Scientist: The target is a Crinkler effector protein N-terminal domain-containing protein.

Target sequence: MGNKYKIMVDITLTYRFFKDVAENSPEFVAEVNTQDLILDLQEKIYEEVKKLNNNFFEIEANDLKLWKVEINNGDNDKFSSLVLPNDDVKNLNKLKEKIVDHWNDEEKRSKEGCIHIIVDSLILTKNKELVKRSQINQDLMDQINTLTLNQG

Starting binder: GRWARFLRIQLEVLQEFEKMFAFFRAGGVARSLLERYFRLTDRAMAVIDEMAPKFLNRAPVSEEELDRYQRDYNELADEFNEIKRAN

The two are predicted to dock like this:
Amino acid sequence: MGNKYKIMVDITLTYRFFKDVAENSPEFVAEVNTQDLILDLQEKIYEEVKKLNNNFFEIEANDLKLWKVEINNGDNDKFSSLVLPNDDVKNLNKLKEKIVDHWNDEEKRSKEGCIHIIVDSLILTKNKELVKRSQINQDLMDQINTLTLNQG
Amino acid sequence: GRWARFLRIQLEVLQEFEKMFAFFRAGGVARSLLERYFRLTDRAMAVIDEMAPKFLNRAPVSEEELDRYQRDYNELADEFNEIKRAN
Repeated sequence: MGNKYKIMVDITLTYRFFKDVAENSPEFVAEVNTQDLILDLQEKIYEEVKKLNNNFFEIEANDLKLWKVEINNGDNDKFSSLVLPNDDVKNLNKLKEKIVDHWNDEEKRSKEGCIHIIVDSLILTKNKELVKRSQINQDLMDQINTLTLNQG
Repeated sequence: GRWARFLRIQLEVLQEFEKMFAFFRAGGVARSLLERYFRLTDRAMAVIDEMAPKFLNRAPVSEEELDRYQRDYNELADEFNEIKRAN
């Protein structure tokens, strides 16, 4: 009776990468058990990062920083305006805490259409920033080439 | 022209920095080299973040500014090659 809220249940947590502001940037899902550790969640996300980038071995699981949020998927303004690190946003850095310590208080509500975790990685963020600038540069080169061709 | 030449150099350097990600992945990297790489990429991105809006807004850019952008990217390329050799 007294441990009803501590039973093992599977839950689904939705995550996105920090500063991934591209239109249609993907959301990802992690299925975890409430008795799992934050460490287990971090490792699960790390394995998904490896699958998404077959060439990505330089990040250790501990280089992924996880931030607990509650952002509606349609609220792109709240996502894009997020600043990390932020004292008002909980860093899930206590890796031996259980999932239940963070997502199983008395409000056991699954908030459909919400992002629960922002994943931050310096290497991933840097790579995305570089790719964005390379695309901007290519667009400028295309504009110059178009002007040159139209002058004939 | 000078803009086309510079944009080509800038693109080549940015693309080499993107490839460094795969290079670091293949062999593991000392933390200090990774931090040097991050600072180098920040400097490269700062240059395009300054010049791209000027280009898009058709703001005047002097020959002295173009010379500075070119020197910045020559230095970035040299430092990048040093990081590659150190790894």

Every structure and outcome here is computed, and no binding has been measured.

Scientist: What do binder substitutions L7Q, Y37W and F38R do? L7 packs against target L140, M141 and I144, Y37 grazes L130, and F38 rests on L122, I123 and K126.

Colleague: They are expected to hurt badly, leaving no reliable pose. Putting polar groups into two hydrophobic contacts is a plausible cause.

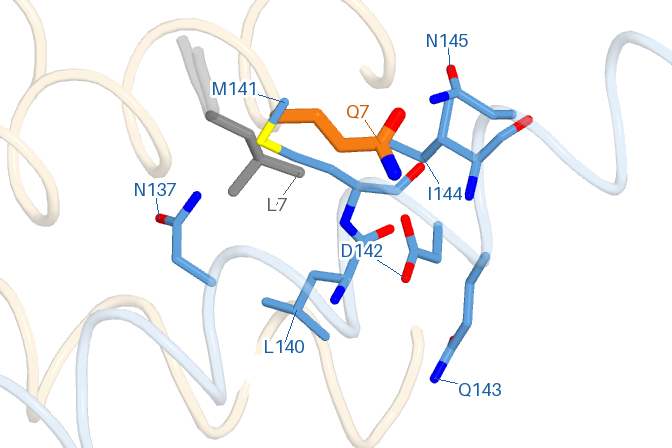
L7Q overlaid on the earlier pose near target L140, M141 and I144, with the old side chain gray, the new orange and target residues blue. These views use one predicted model apiece and draw its polar contacts as dashes; the text follows the consensus of the predictions, so the two can differ.

Scientist: Back on the starting binder, what about R8Y, D42Y and M45K? R8 brushes target M141, D42 pairs with K126, and M45 lies against E129, L130 and R133.

Colleague: This design is far inferior by the score, with no dependable placement. It removes a salt-bridging acid and may put positive charge beside R133.

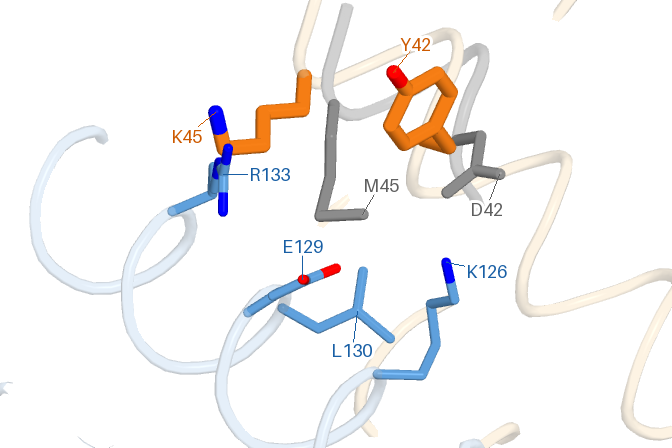
M45K and D42Y overlaid on the earlier pose by target K126, E129 and R133.

Scientist: And F21Q, R25I and Y37W? F21 contacts target I123 and N127, R25 meets N55 and F56, and Y37 skims L130.

Colleague: The modelled interaction gets weaker. Q21 hydrogen-bonds to target N127 and I25 reaches I123, but the binder shifts and its L7 leaves L140 and M141. Lost hydrophobic packing may outweigh the gains.

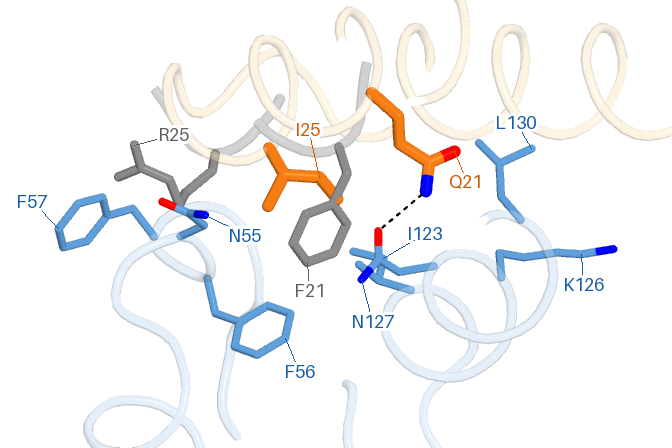
F21Q and R25I near target F56, I123 and N127.

Scientist: Take A4K, F21L and T41V. A4 touches target I144, F21 sits on I123 and N127, and T41 on K126 and L130.

Colleague: Together they are predicted to be harmless, but aren't kept. K4 adds a hydrogen bond to target N145 and V41 retains its partners. L21 meets K126, N127 and L130, perhaps an adequate hydrophobic stand-in.

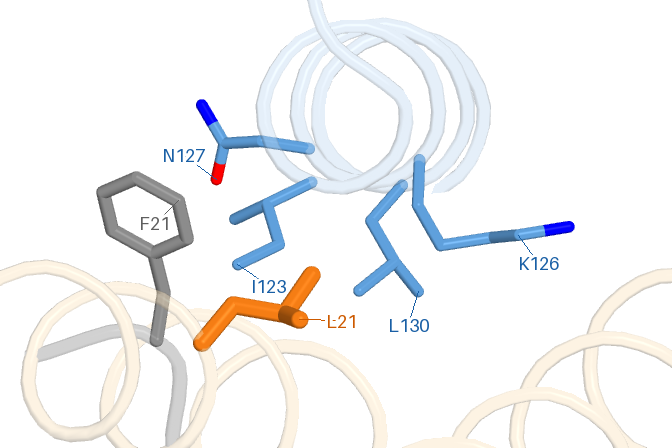
F21L by target K126, N127 and L130, with the old binder superposed.

Scientist: How about Q10L, F24T and R25Q? Q10 hydrogen-bonds to target N137, F24 leans on E58, and R25 on N55 and F56.

Colleague: These are expected to help, and all enter the current lead. The binder repositions: L10 meets target I144, T24 meets F56 and F57, and Q25 stays on F56. Binder L14 now covers N137, L140 and M141, while L7 withdraws from them. Better hydrophobic fit may explain it, though no substitution is isolated.

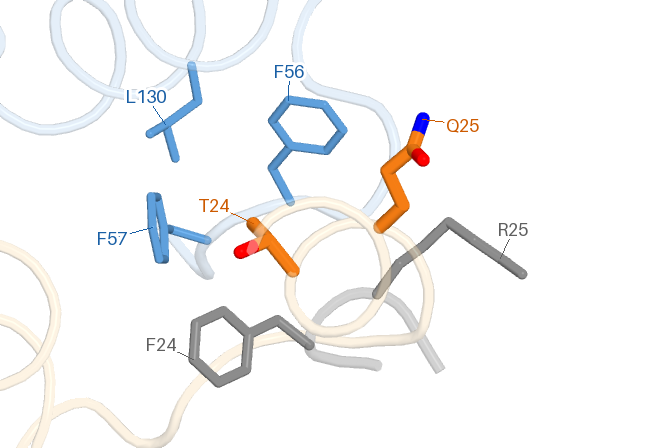
R25Q and F24T by target F56 and F57, with the old binder superposed.

Scientist: On that lead, what of F17M, Q25R and G28F? F17 packs against target L130, R133 and S134, Q25 against F56, and loop residue G28 grazes F56.

Colleague: The score is about level, so the lead stays. M17 keeps only R133, R25 holds F56, and F28 finds no lasting partner. New packing by binder L11 and F21 may compensate.

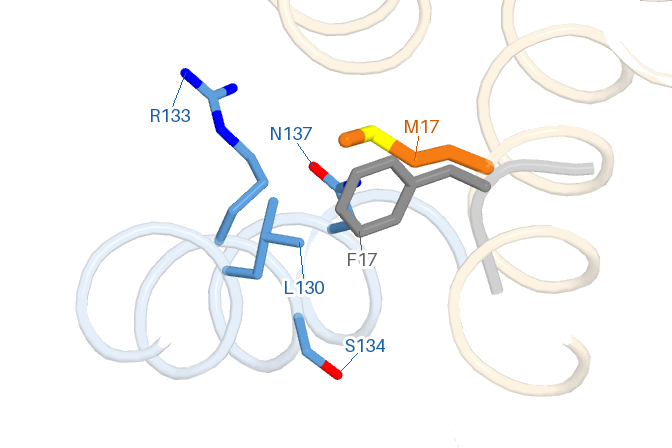
F17M near target L130, R133 and S134.

Scientist: Consider L7F, R31N and I48M. L7 now skims target I144, L147 and T148. R31 forms salt bridges with E60 and D63, and I48 brushes R133 and N137.

Colleague: Predicted binding hardly changes, and they aren't adopted. F7 packs on target I144, M48 remains peripheral, and N31 disengages. The salt bridges seem dispensable here, unless other packing offsets their loss.

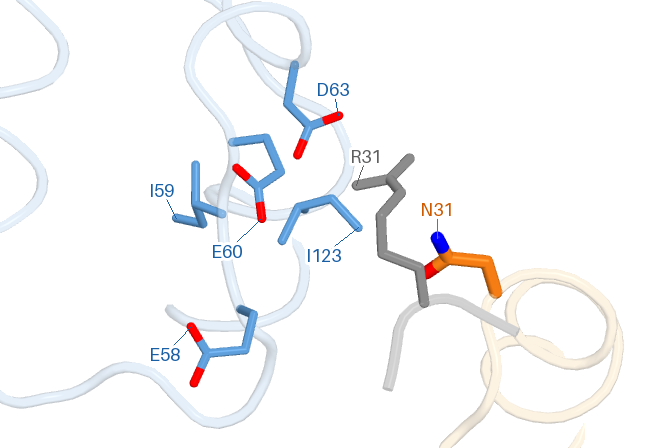
R31N near target E58, E60 and D63.

Scientist: What follows from T24D, Y37A and D49E? T24 contacts target F56 and F57, Y37 now meets F57, and D49 pairs with R133.

Colleague: The combination is predicted to be very harmful, and no trustworthy pose emerges. Placing an acid beside the target's phenylalanines while removing a neighboring ring probably spoils that patch.

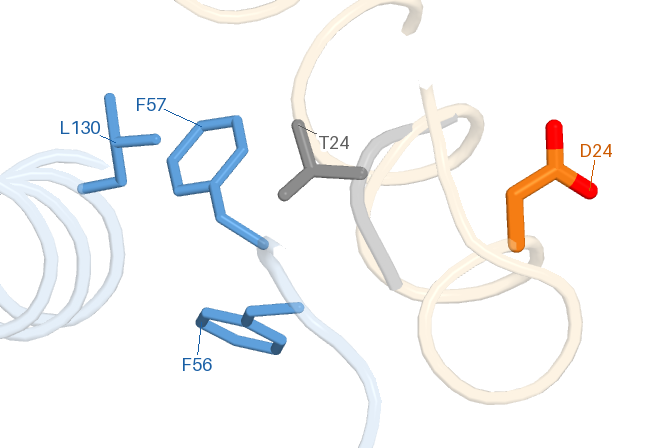
T24D overlaid on the earlier pose by target F56 and F57.

Scientist: And L7D, R31Q and D49W? L7 lightly touches target I144, R31 pairs with E60 and D63, and D49 with R133.

Colleague: That is inferior by the score. All the replacements make only glancing contact. Since an earlier design tolerates losing R31, the missing bridge to target R133 or the acid near I144 is the likelier cost.

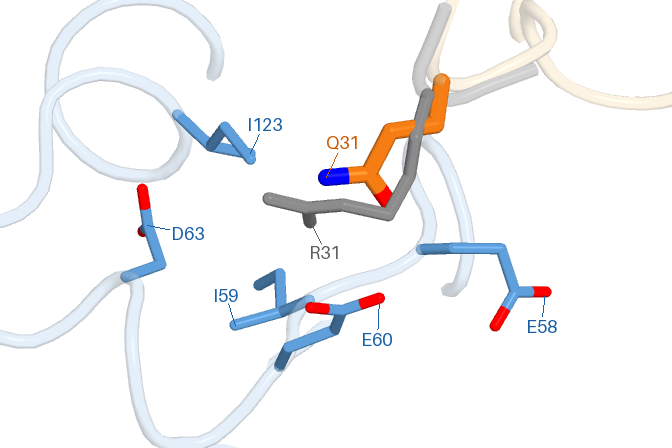
R31Q near target E58, E60 and D63.

Scientist: Next come F21S, F38L and F55M. F21 now spans target F56, L130, V131 and S134. F38 covers F57, L122, I123 and K126, and binder F55 meets L140, Q143 and I144.

Colleague: Predicted binding weakens. S21 scarcely reaches the target, L38 loses I123, and M55 keeps only I144. Smaller side chains apparently cannot cover what the rings do.

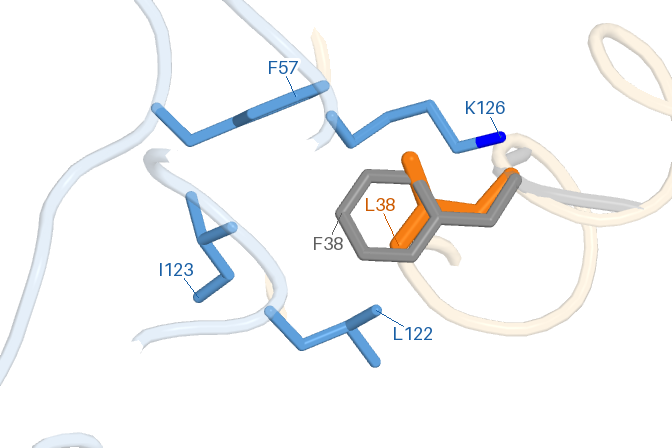
F38L by target F57, L122, I123 and K126.

Scientist: What about L11M, Q25M and G27L? L11 rests on target M141 and Q25 on F56, while loop residue G27 has no stable partner.

Colleague: They look neutral in the predictions and aren't retained. M11 adds target I144, M25 leaves F56, and L27 stays unengaged, so the changes may cancel.

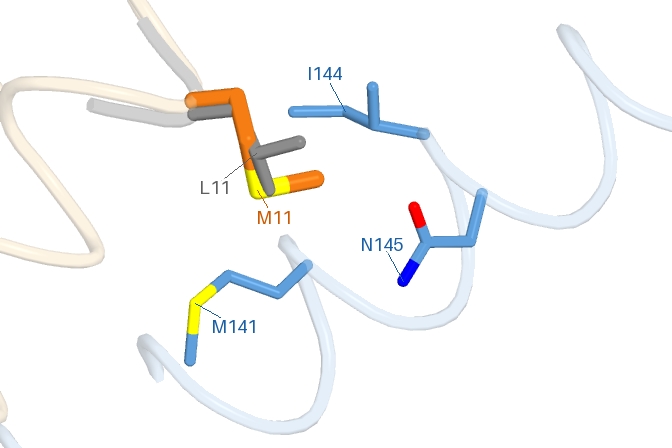
L11M near target M141 and I144.

Scientist: Suppose F38Q, T41I and D49S. F38 sits among target F57, L122, I123 and K126, T41 touches L130, and D49 pairs with R133.

Colleague: The modelled interaction gets much weaker, with no credible pose. Losing both an aromatic anchor and a salt bridge may be too much.

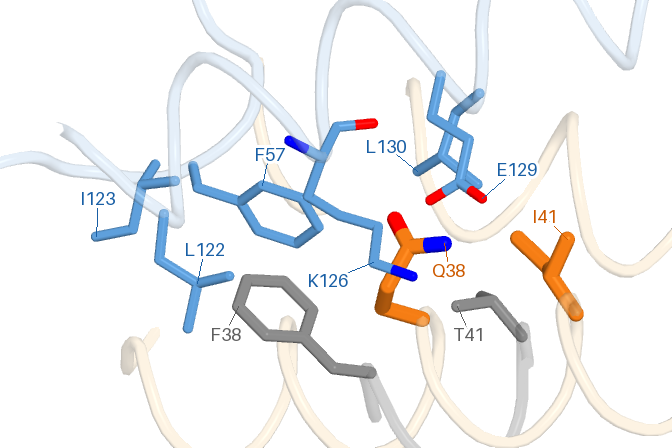
F38Q and T41I overlaid on the earlier pose by target F57, I123 and L130.

Scientist: How do L14Q, T24G and Y37Q fare? L14 covers target N137, L140 and M141, T24 meets F56 and F57, and Y37 meets F57.

Colleague: They are expected to hurt. Q14 only brushes target L130 and N137, while G24 and Q37 lose steady contact. Both hydrophobic patches are probably less well covered.

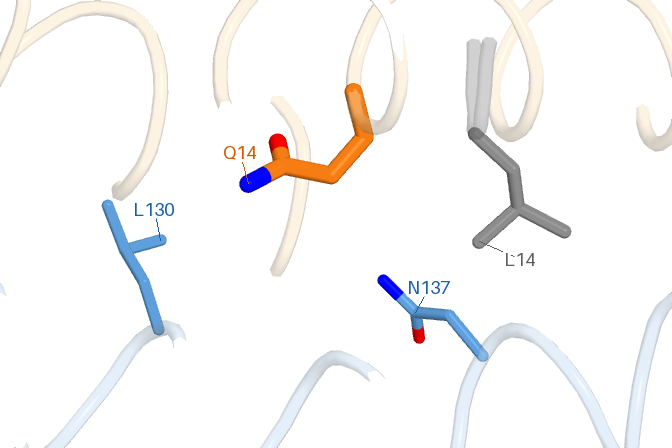
L14Q near target L130 and N137, with the old binder superposed.

Scientist: And F21E, I48R and D49G? F21 lies across target F56, L130, V131 and S134, I48 skims R133 and N137, and D49 bridges to R133.

Colleague: The prediction is that they are harmful. R48 gains packing and a hydrogen bond to target N137, but E21 keeps only S134 and G49 releases R133. Those losses presumably dominate.

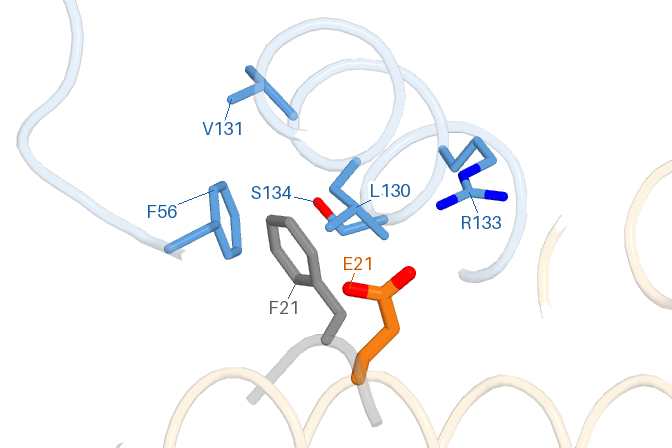
F21E near target F56, L130, V131 and S134.

Scientist: What about L14F, K19E and I48E? L14 packs against target N137, L140 and M141, K19 has no steady partner, and I48 grazes R133 and N137.

Colleague: This design is superior by the score and becomes the current lead. F14 extends to target I144, while E48 forms a salt bridge with R133 and a hydrogen bond to N137. E19 stays unengaged. Broader packing and complementary charge could both contribute.

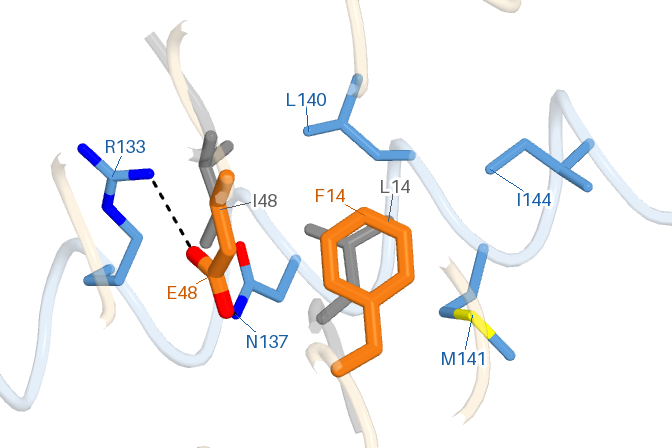
L14F and I48E by target R133, N137, L140, M141 and I144.

Scientist: From there, take F14R, Q25R and M45R. F14 covers target N137, L140, M141 and I144, Q25 touches F56, and M45 meets E129 and R133.

Colleague: The modelled interaction weakens. R14 hydrogen-bonds to the target's N137 backbone but abandons L140 and I144, and R25 keeps F56. R45 pairs with E129 yet sits near positive K126 and R133. Lost packing and repulsion are likely culprits.

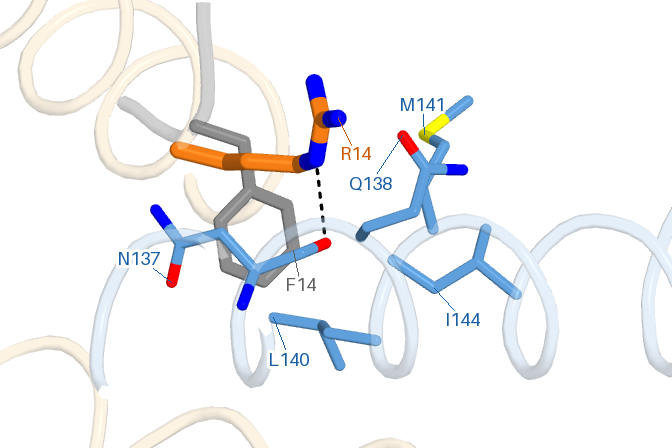
F14R near target N137, L140, M141 and I144.

Scientist: And G27V, V29W and R31L? In the loop, G27 brushes target F56 and V29 contacts F57. R31 engages E58, E60 and D63.

Colleague: They are expected to hurt. W29 still meets target F57, while V27 and L31 have no lasting partners. Losing R31 is tolerated elsewhere, so the contacts leave the cause unclear.

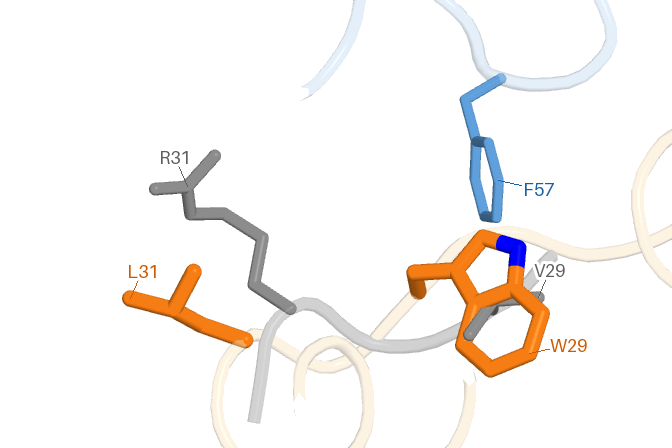
R31L and V29W with target F57 and the old binder superposed.

Scientist: What of T24Y, G27F and A52L? T24 touches target F56 and F57, G27 grazes F56, and A52 skims L140.

Colleague: The result is inferior by the score. Y24 hydrogen-bonds to target N127, L52 packs on L140, and F27 stays unengaged. However, binder positions 24, 29, 37 and 38 lose target F57, suggesting that added bulk disrupts this cluster.

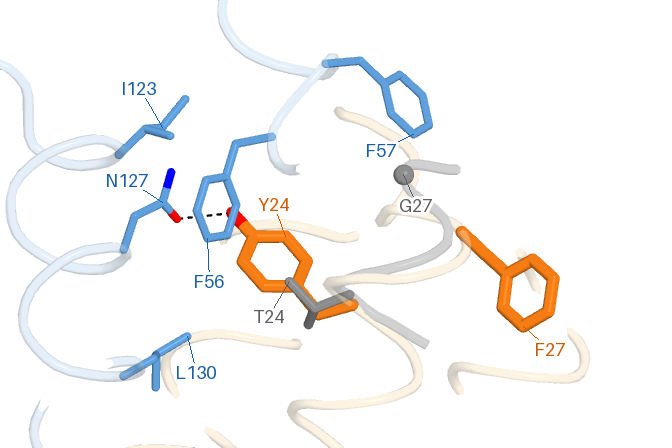
T24Y and G27F near target F56, F57 and N127.

Scientist: Which design is best overall?

Colleague: The one carrying Q10L, L14F, K19E, F24T, R25Q and I48E. It is far superior to the start by the score, with a confidently predicted interface.

Final binder: GRWARFLRILLEVFQEFEEMFAFTQAGGVARSLLERYFRLTDRAMAVEDEMAPKFLNRAPVSEEELDRYQRDYNELADEFNEIKRAN

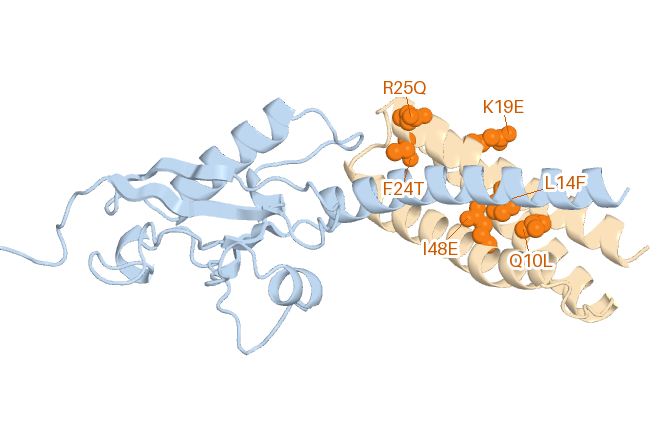
The final complex, with the target pale blue, the binder pale orange and changed side chains as orange spheres.

Scientist: So what does this target want?

Colleague: The predictions favor hydrophobic coverage along its helical face: binder L10, L11 and F14 against the L140, M141 and I144 patch, F17 and F21 over L130, and F38 on L122 and I123. Target F56 and F57 seem to suit compact T24, with binder V29, Y37 and F38 around F57. Acids at binder 42, 48 and 49 complement target K126 and R133, while R31's salt bridges appear less essential.

They disfavor polar replacements at binder 14, 21 and 38, positive charge at 45, losing Y37 or D49, and bulk at 24. Because the substitutions come in groups, each preference remains an inference.